# Substitutions in a nanobody designed against a bacterial plasmid stabilization system protein

Target, a bacterial plasmid stabilization system protein: MVIYRTDDFLHDVEKLPTEAKRLLKKQEAIFIKSWLDPRLHVKKLKGFEGVYSIRITRRYRVLFYFRAKDAVFFAVGHRKEIYKRK

Starting nanobody, numbered sequentially along its chain: QVQLVESGGGLAKPGGSLRLSCVATGTILSKYITGWYRQAPGKDRELVAEIAPGDFAAYADSVKGRFTISRDDAKNAVYLQMSDLKSEDTAVYYCNIIQTEYSRGVLTSERYWGQGTRVTVSS

Structure prediction before any mutation:
Amino acid sequence: MVIYRTDDFLHDVEKLPTEAKRLLKKQEAIFIKSWLDPRLHVKKLKGFEGVYSIRITRRYRVLFYFRAKDAVFFAVGHRKEIYKRK
Amino acid sequence: QVQLVESGGGLAKPGGSLRLSCVATGTILSKYITGWYRQAPGKDRELVAEIAPGDFAAYADSVKGRFTISRDDAKNAVYLQMSDLKSEDTAVYYCNIIQTEYSRGVLTSERYWGQGTRVTVSS
């Protein structure tokens, strides 16, 4: 499975604390091998059909959906703010 | 226009098997999450099984170990192999696809349904 990162996602990454950026890389490596790995804490987003979240840290989440053989990462941010963008 | 056509429903005895098929036009099933929901009389539609790109499948607890979802990309079809059928599996089974896209800060999701195929499990 290939991760496609949108421009919005890349801009969000620039805003992350250094620790969260490092942990994002670790979670992405796990995701490529198996997106259902328990360490990712994948959840379906209530109210947003076909959208999932991944836990990066206690406070930070990635949002993604599937298209073809890709997972499209389109947002990353603080859990208190990221769901408001939907 | 997205169209989903289910087939393979019918009457089965407890312990029996059925295989449901869904063929899609106007979309490519392997690009999206596709799967099966069911609706029994007087109840809400519930998830039975779904398969994501990369062939990762998820199942409702009530059907784990008895049902198997699969996809044939060449035929643009998704299947539900049903085994060890029980009376509580009696329902109309619906094929579905979720088309989600993110573009220029806008997230859109559309779910499309087939017309359904009836499964009846009776002693």

All structures and binding outcomes here are computed predictions, not laboratory measurements.

## Round 1: Y102N

Q: Binder Tyr102 in CDR3 packs against target Asp8, Tyr65 and Phe74, hydrogen-bonding to Asp8 and, through its backbone, to Tyr65. True or false: with Y102N, the nanobody is predicted to bind less well than the starting design.

A: True, and the starting design remains the incumbent, the best so far. The variant has no reliable bound position. Asparagine can form hydrogen bonds, but probably cannot replace the ring's broad packing surface.

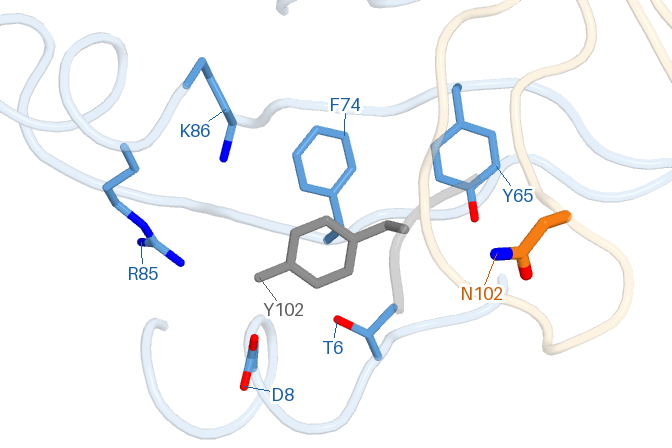
Y102N overlaid on the earlier pose, with the old side chain gray, the new one orange, and target residues including Asp8, Tyr65 and Phe74 blue. Dashes in these pictures mark polar contacts in a single prediction; the discussion ignores those that don't recur across predictions.

## Round 2: E50K

Q: Binder Glu50 in CDR2 forms a salt bridge with target Lys44. Would E50K tighten or loosen the predicted grip?

A: Loosen it, so Glu50 stays. No dependable complex emerges, plausibly because reversing the charge turns attraction to Lys44 into repulsion.

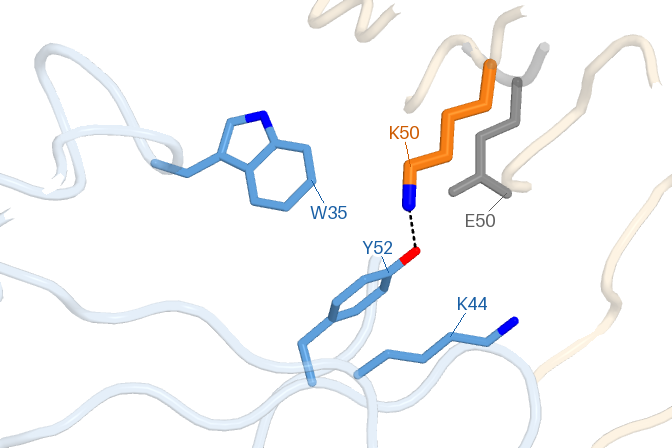
E50K with target Trp35, Lys44 and Tyr52.

## Round 3: F56M

Q: Binder Phe56 in CDR2 rests against target Met1, Trp35 and Leu36. True or false: compared with the incumbent, F56M changes predicted binding very little.

A: True, and the incumbent stands. Met56 touches only Trp35, which binder Ala52 now also reaches, while binder Leu107 loses target Lys86. The Met1 and Leu36 contacts appear dispensable here.

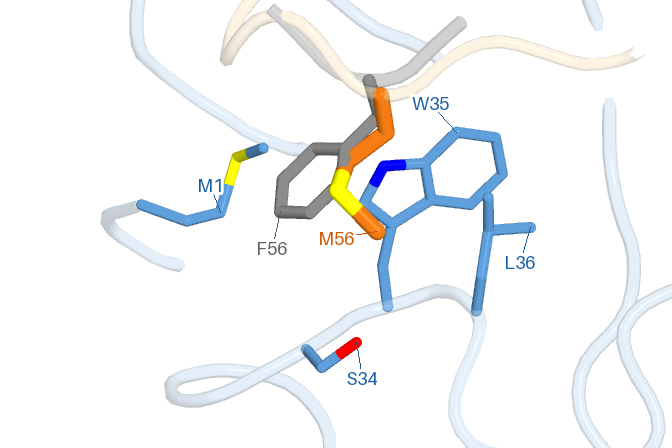
F56M with target Met1, Ser34, Trp35 and Leu36.

## Round 4: F56A

Q: Alanine removes the same binder ring from target Met1, Trp35 and Leu36, leaving a methyl group. Does F56A represent an improvement in predicted binding?

A: No; it is neither better nor worse, so Phe56 stays. Ala56 still meets Trp35, and binder Leu107 again loses target Lys86. This position seems not to need bulk.

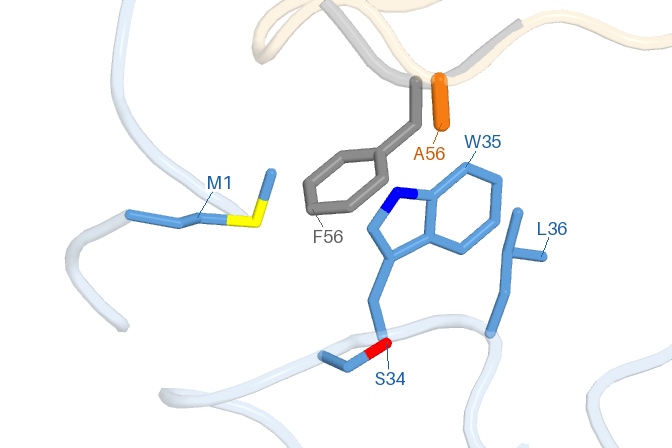
F56A with target Met1, Ser34, Trp35 and Leu36.

## Round 5: G54E

Q: Binder Gly54 in CDR2 makes no consistent contact with the target. Does G54E help or hurt predicted binding?

A: It helps, and joins the incumbent. Glu54 lies against target Met1, so the added surface may explain the gain. Meanwhile, binder Lys31 now sits near target Arg67, another positive charge.

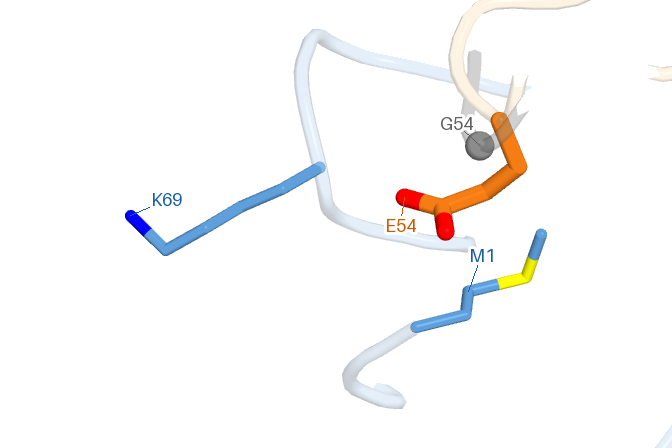
G54E with target Met1 and Lys69.

## Round 6: S109Y

Q: Binder Ser109 in CDR3 touches target Glu49 and hydrogen-bonds to its backbone. True or false: with S109Y, the nanobody is no longer expected to bind as well as the incumbent.

A: True, by a wide margin, and Ser109 is retained. The variant cannot be placed with confidence. In this design, the ring may be hard to accommodate where serine's small hydroxyl reaches the backbone.

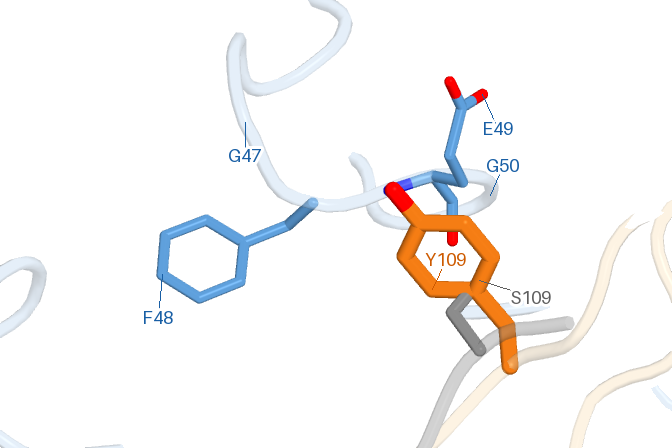
S109Y overlaid on the earlier pose, with target Gly47, Phe48, Glu49 and Gly50.

## Round 7: S30A+I98N

Q: Binder Ser30 in CDR1 grazes target Ala68, and binder Ile98 in CDR3 leans on target Glu49. Would S30A+I98N tighten or loosen the modelled grip?

A: Loosen it greatly, so neither substitution is kept. The bound arrangement is uncertain. Losing isoleucine's nonpolar packing is a plausible cause, but the two substitutions cannot be judged separately.

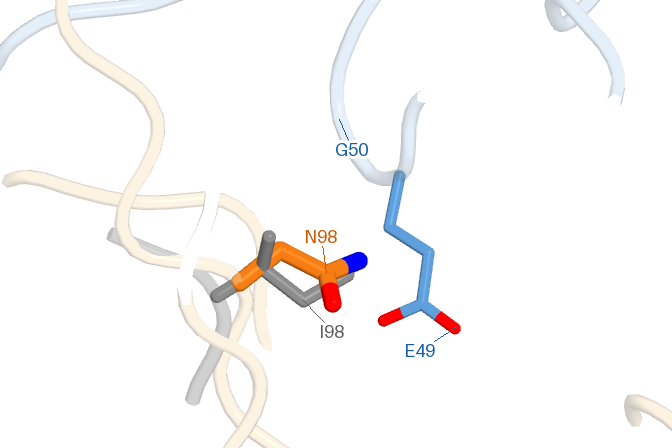
I98N with target Glu49 and Gly50.

## Round 8: L107V

Q: Binder Leu107 in CDR3 nestles against target Phe48, Val51 and Phe74. True or false: compared with the incumbent, L107V changes predicted binding very little.

A: False; it deteriorates sharply, and Leu107 stays. There is no trustworthy structure to inspect. Valine is also hydrophobic, but is shorter and branches nearer the backbone, so it may fit this oily patch poorly.

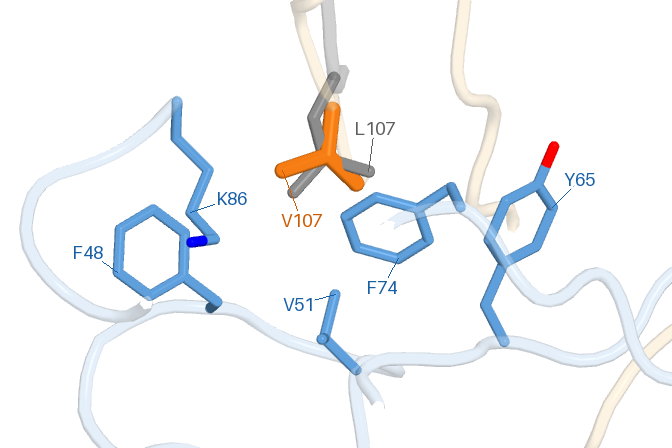
L107V with target Phe48, Val51, Tyr65, Phe74 and Lys86.

## Round 9: K31M+R111H

Q: Binder Lys31 in CDR1 lies near target Arg67 and touches target Ala68, sharing a backbone hydrogen bond with it. Binder Arg111 in CDR3 forms a salt bridge with target Glu49. Does K31M+R111H represent an improvement in predicted binding?

A: Yes, and both substitutions carry forward. Met31 touches Ala68 without the backbone bond, while His111 packs against Glu49 and hydrogen-bonds to it. Binder Glu50 adds packing with target Lys44 and a hydrogen bond to target Tyr52. Binder Ala52 gains target Trp35, and binder Glu54 leaves target Met1. Relieving repulsion near Arg67 may contribute, though neither substitution can be credited alone.

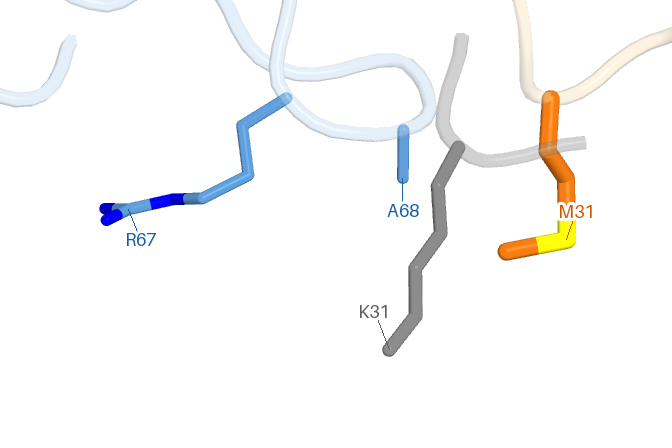
K31M with target Arg67 and Ala68.

## Round 10: S30F+F56L

Q: Binder Ser30 now brushes target Lys69, while binder Phe56 meets target Trp35, Leu36 and Tyr52. Does S30F+F56L help or hurt computed binding?

A: It hurts badly, and both are dropped. Neither new side chain holds a lasting target contact, and binder Glu50 loses its hydrogen bond to Tyr52. Since position 56 tolerates methionine and alanine in earlier rounds, bulky Phe30 is a reasonable suspect, but an unproven one.

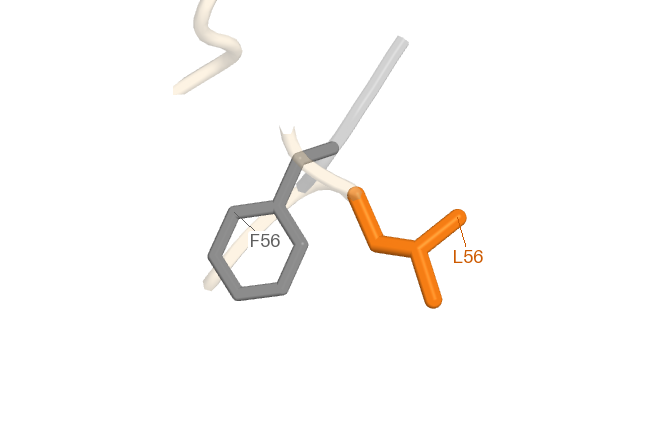
F56L with the old binder overlaid on the new pose and no target residue near enough to draw.

## Round 11: M31Y

Q: Binder Met31 rests on target Ala68. True or false: with M31Y, the nanobody is no longer expected to bind as well as the incumbent.

A: False; it is predicted to bind about as well, and Met31 stays. Tyr31 reaches target Lys69 as well as Ala68, but binder Glu50 loses its hydrogen bond to target Tyr52. These changes may offset each other, or both may be minor.

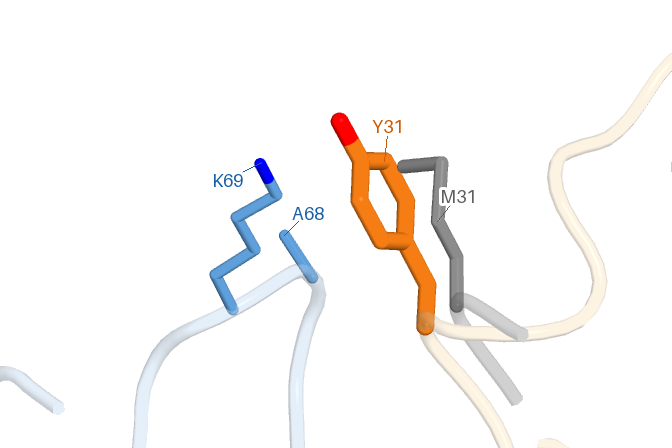
M31Y with target Ala68 and Lys69.

## Round 12: S109Y

Q: In an incumbent that now carries K31M+R111H, binder Ser109 hydrogen-bonds to the backbone of target Glu49. Would S109Y tighten or loosen the predicted grip?

A: Tighten it, and Tyr109 is adopted. It trades the hydrogen bond for packing against Glu49, while binder Gln99 gains a hydrogen bond to the backbone of target Phe66. Only K31M+R111H separates this from round 6, so the substitution's effect depends on its background. Perhaps the smaller residue at binder position 111 leaves room for the ring.

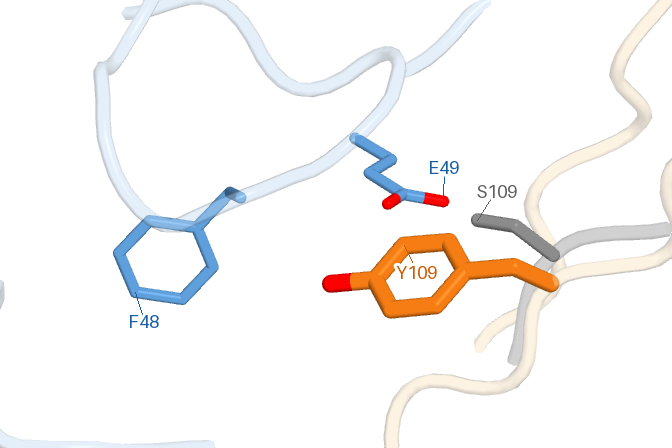
S109Y with target Phe48 and Glu49.

## Round 13: L107F

Q: Binder Leu107 still contacts target Phe48, Val51 and Phe74. True or false: compared with the incumbent, L107F changes modelled binding very little.

A: False; it falls steeply, so leucine remains. Phe107 keeps those partners and adds target Lys86, while binder Tyr102 loses a contact with target Thr6. The contacts hardly explain so large a drop, though the rigid ring may crowd the patch.

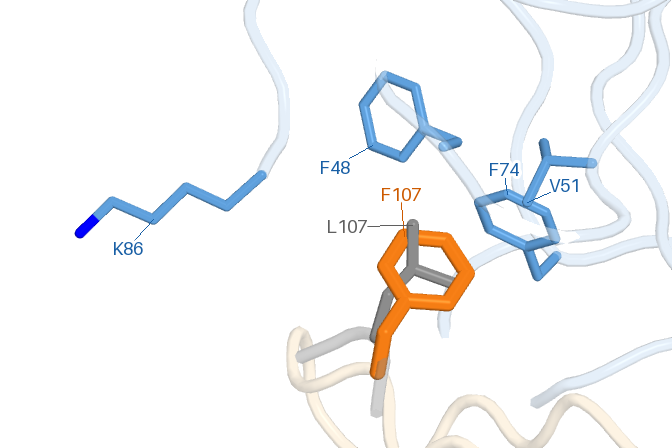
L107F with target Phe48, Val51, Phe74 and Lys86.

## Round 14: E50V

Q: Binder Glu50 packs against target Lys44, forms a salt bridge with it, and hydrogen-bonds to target Tyr52. Does E50V represent an improvement in predicted binding?

A: No, a large regression, and the incumbent holds. The variant settles into no convincing pose. Valine's side chain can supply neither polar interaction, which, alongside E50K, suggests that negative charge matters here.

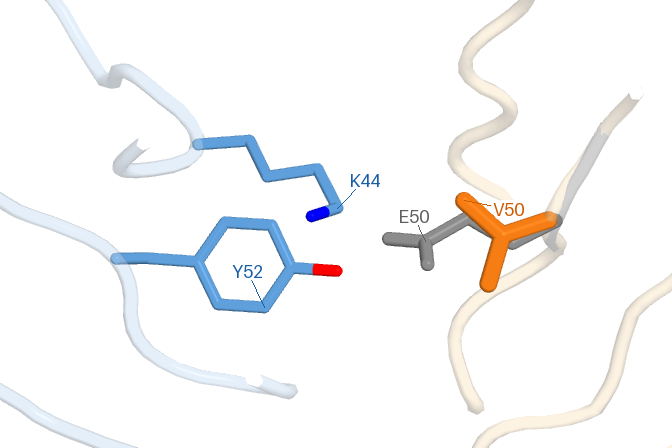
E50V overlaid on the earlier pose, with target Lys44 and Tyr52.

## Round 15: E50D

Q: Aspartate shortens by one carbon the acidic side chain with which binder Glu50 reaches target Lys44 and Tyr52. Does E50D help or hurt expected binding?

A: It helps, and enters the incumbent. Asp50 keeps the salt bridge but gives up the Lys44 packing and the Tyr52 hydrogen bond. The charge pair therefore looks like the key feature, and a shorter side chain may sacrifice less flexibility to form it.

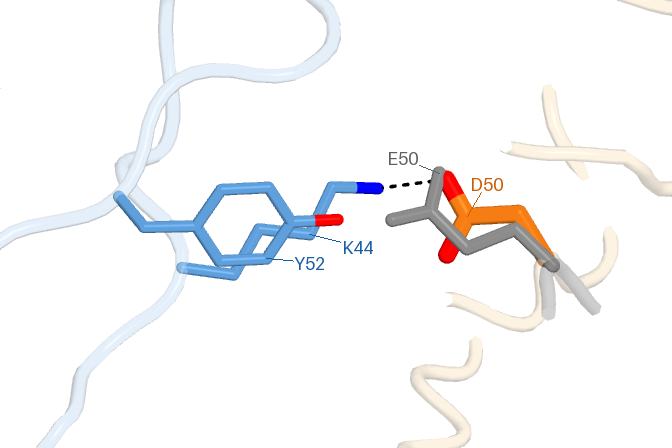
E50D with target Lys44 and Tyr52.

## Round 16: I98L

Q: Binder Ile98 sits against target Glu49. True or false: with I98L, the nanobody is no longer expected to bind as well as the incumbent.

A: False; it is predicted to bind better, and Leu98 is kept. It still touches Glu49, while binder Ile33 loses target Gly50 and binder Tyr102 loses its packing and hydrogen bond with target Lys86. These contacts do not explain the gain; leucine's branching may simply fit more comfortably.

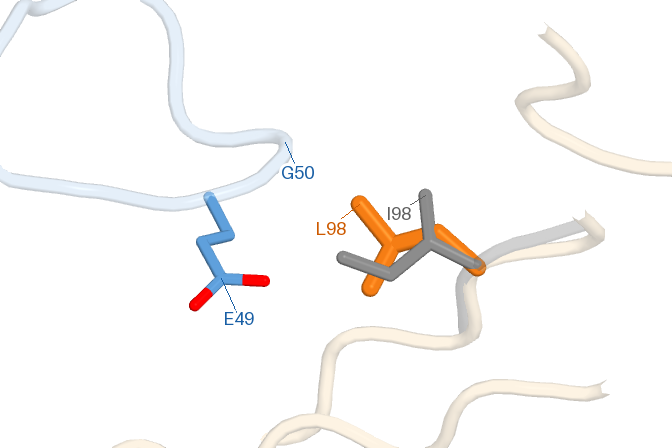
I98L with target Glu49 and Gly50.

## Round 17: L107V

Q: Binder Leu107 touches target Phe48, Val51 and Phe74, now from a CDR3 bearing Leu98, Tyr109 and His111. Would L107V tighten or loosen the predicted grip?

A: Loosen it severely, so the incumbent stands. Val107 keeps Phe48 and Phe74 and gains target Lys86, but loses Val51. Binder Tyr109 adds packing with Phe48 and a hydrogen bond to the backbone of target Glu49. These additions apparently cannot make up for leucine's fit.

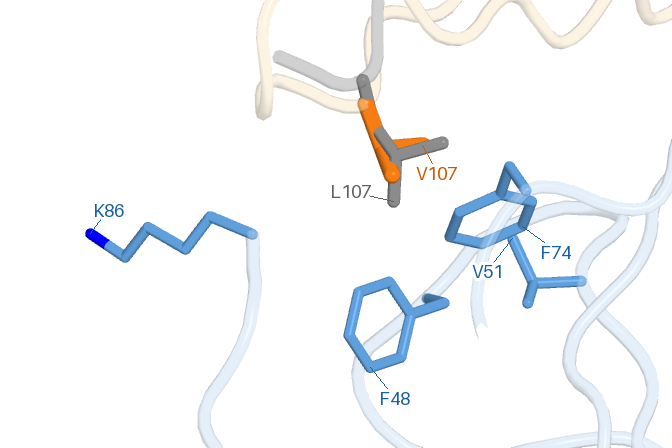
L107V with target Phe48, Val51, Phe74 and Lys86.

## Final design: K31M+E50D+G54E+I98L+S109Y+R111H

The best design overall has a confidently modelled interface and is predicted to bind far better than the starting nanobody.

Final sequence: QVQLVESGGGLAKPGGSLRLSCVATGTILSMYITGWYRQAPGKDRELVADIAPEDFAAYADSVKGRFTISRDDAKNAVYLQMSDLKSEDTAVYYCNILQTEYSRGVLTYEHYWGQGTRVTVSS

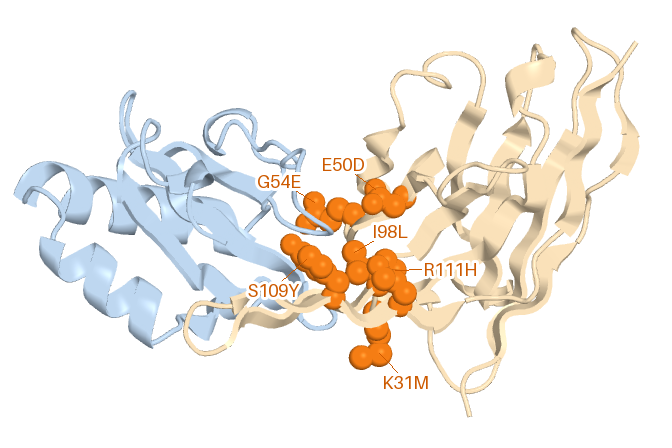
The whole final complex, with the target pale blue, the binder pale orange, and side chains that differ from the start as orange spheres.

## What this target wants from a binder

In CDR3, the predictions favor tyrosine at binder position 102, against target Asp8, Tyr65 and Phe74, and leucine at 107, against target Phe48, Val51 and Phe74. Around target Glu49, they favor binder Leu98 and Tyr109, the latter only once K31M+R111H is present. Binder Thr100 hydrogen-bonds to the Glu49 backbone and binder Glu101 pairs with target Arg67, though neither is varied.

In CDR2, they favor an acid at binder position 50, preferably aspartate, facing target Lys44. They also favor binder Glu54, which ends up hydrogen-bonding to target Ser34 and touching target Trp35. Binder position 56 tolerates methionine or alanine, and position 31 in CDR1 accepts uncharged methionine or tyrosine beside target Ala68.

The predictions argue against lysine or valine at binder position 50, asparagine at 102, valine or phenylalanine at 107, and the pairs S30A+I98N and S30F+F56L. Matching charge and shape appears to matter more than adding contacts.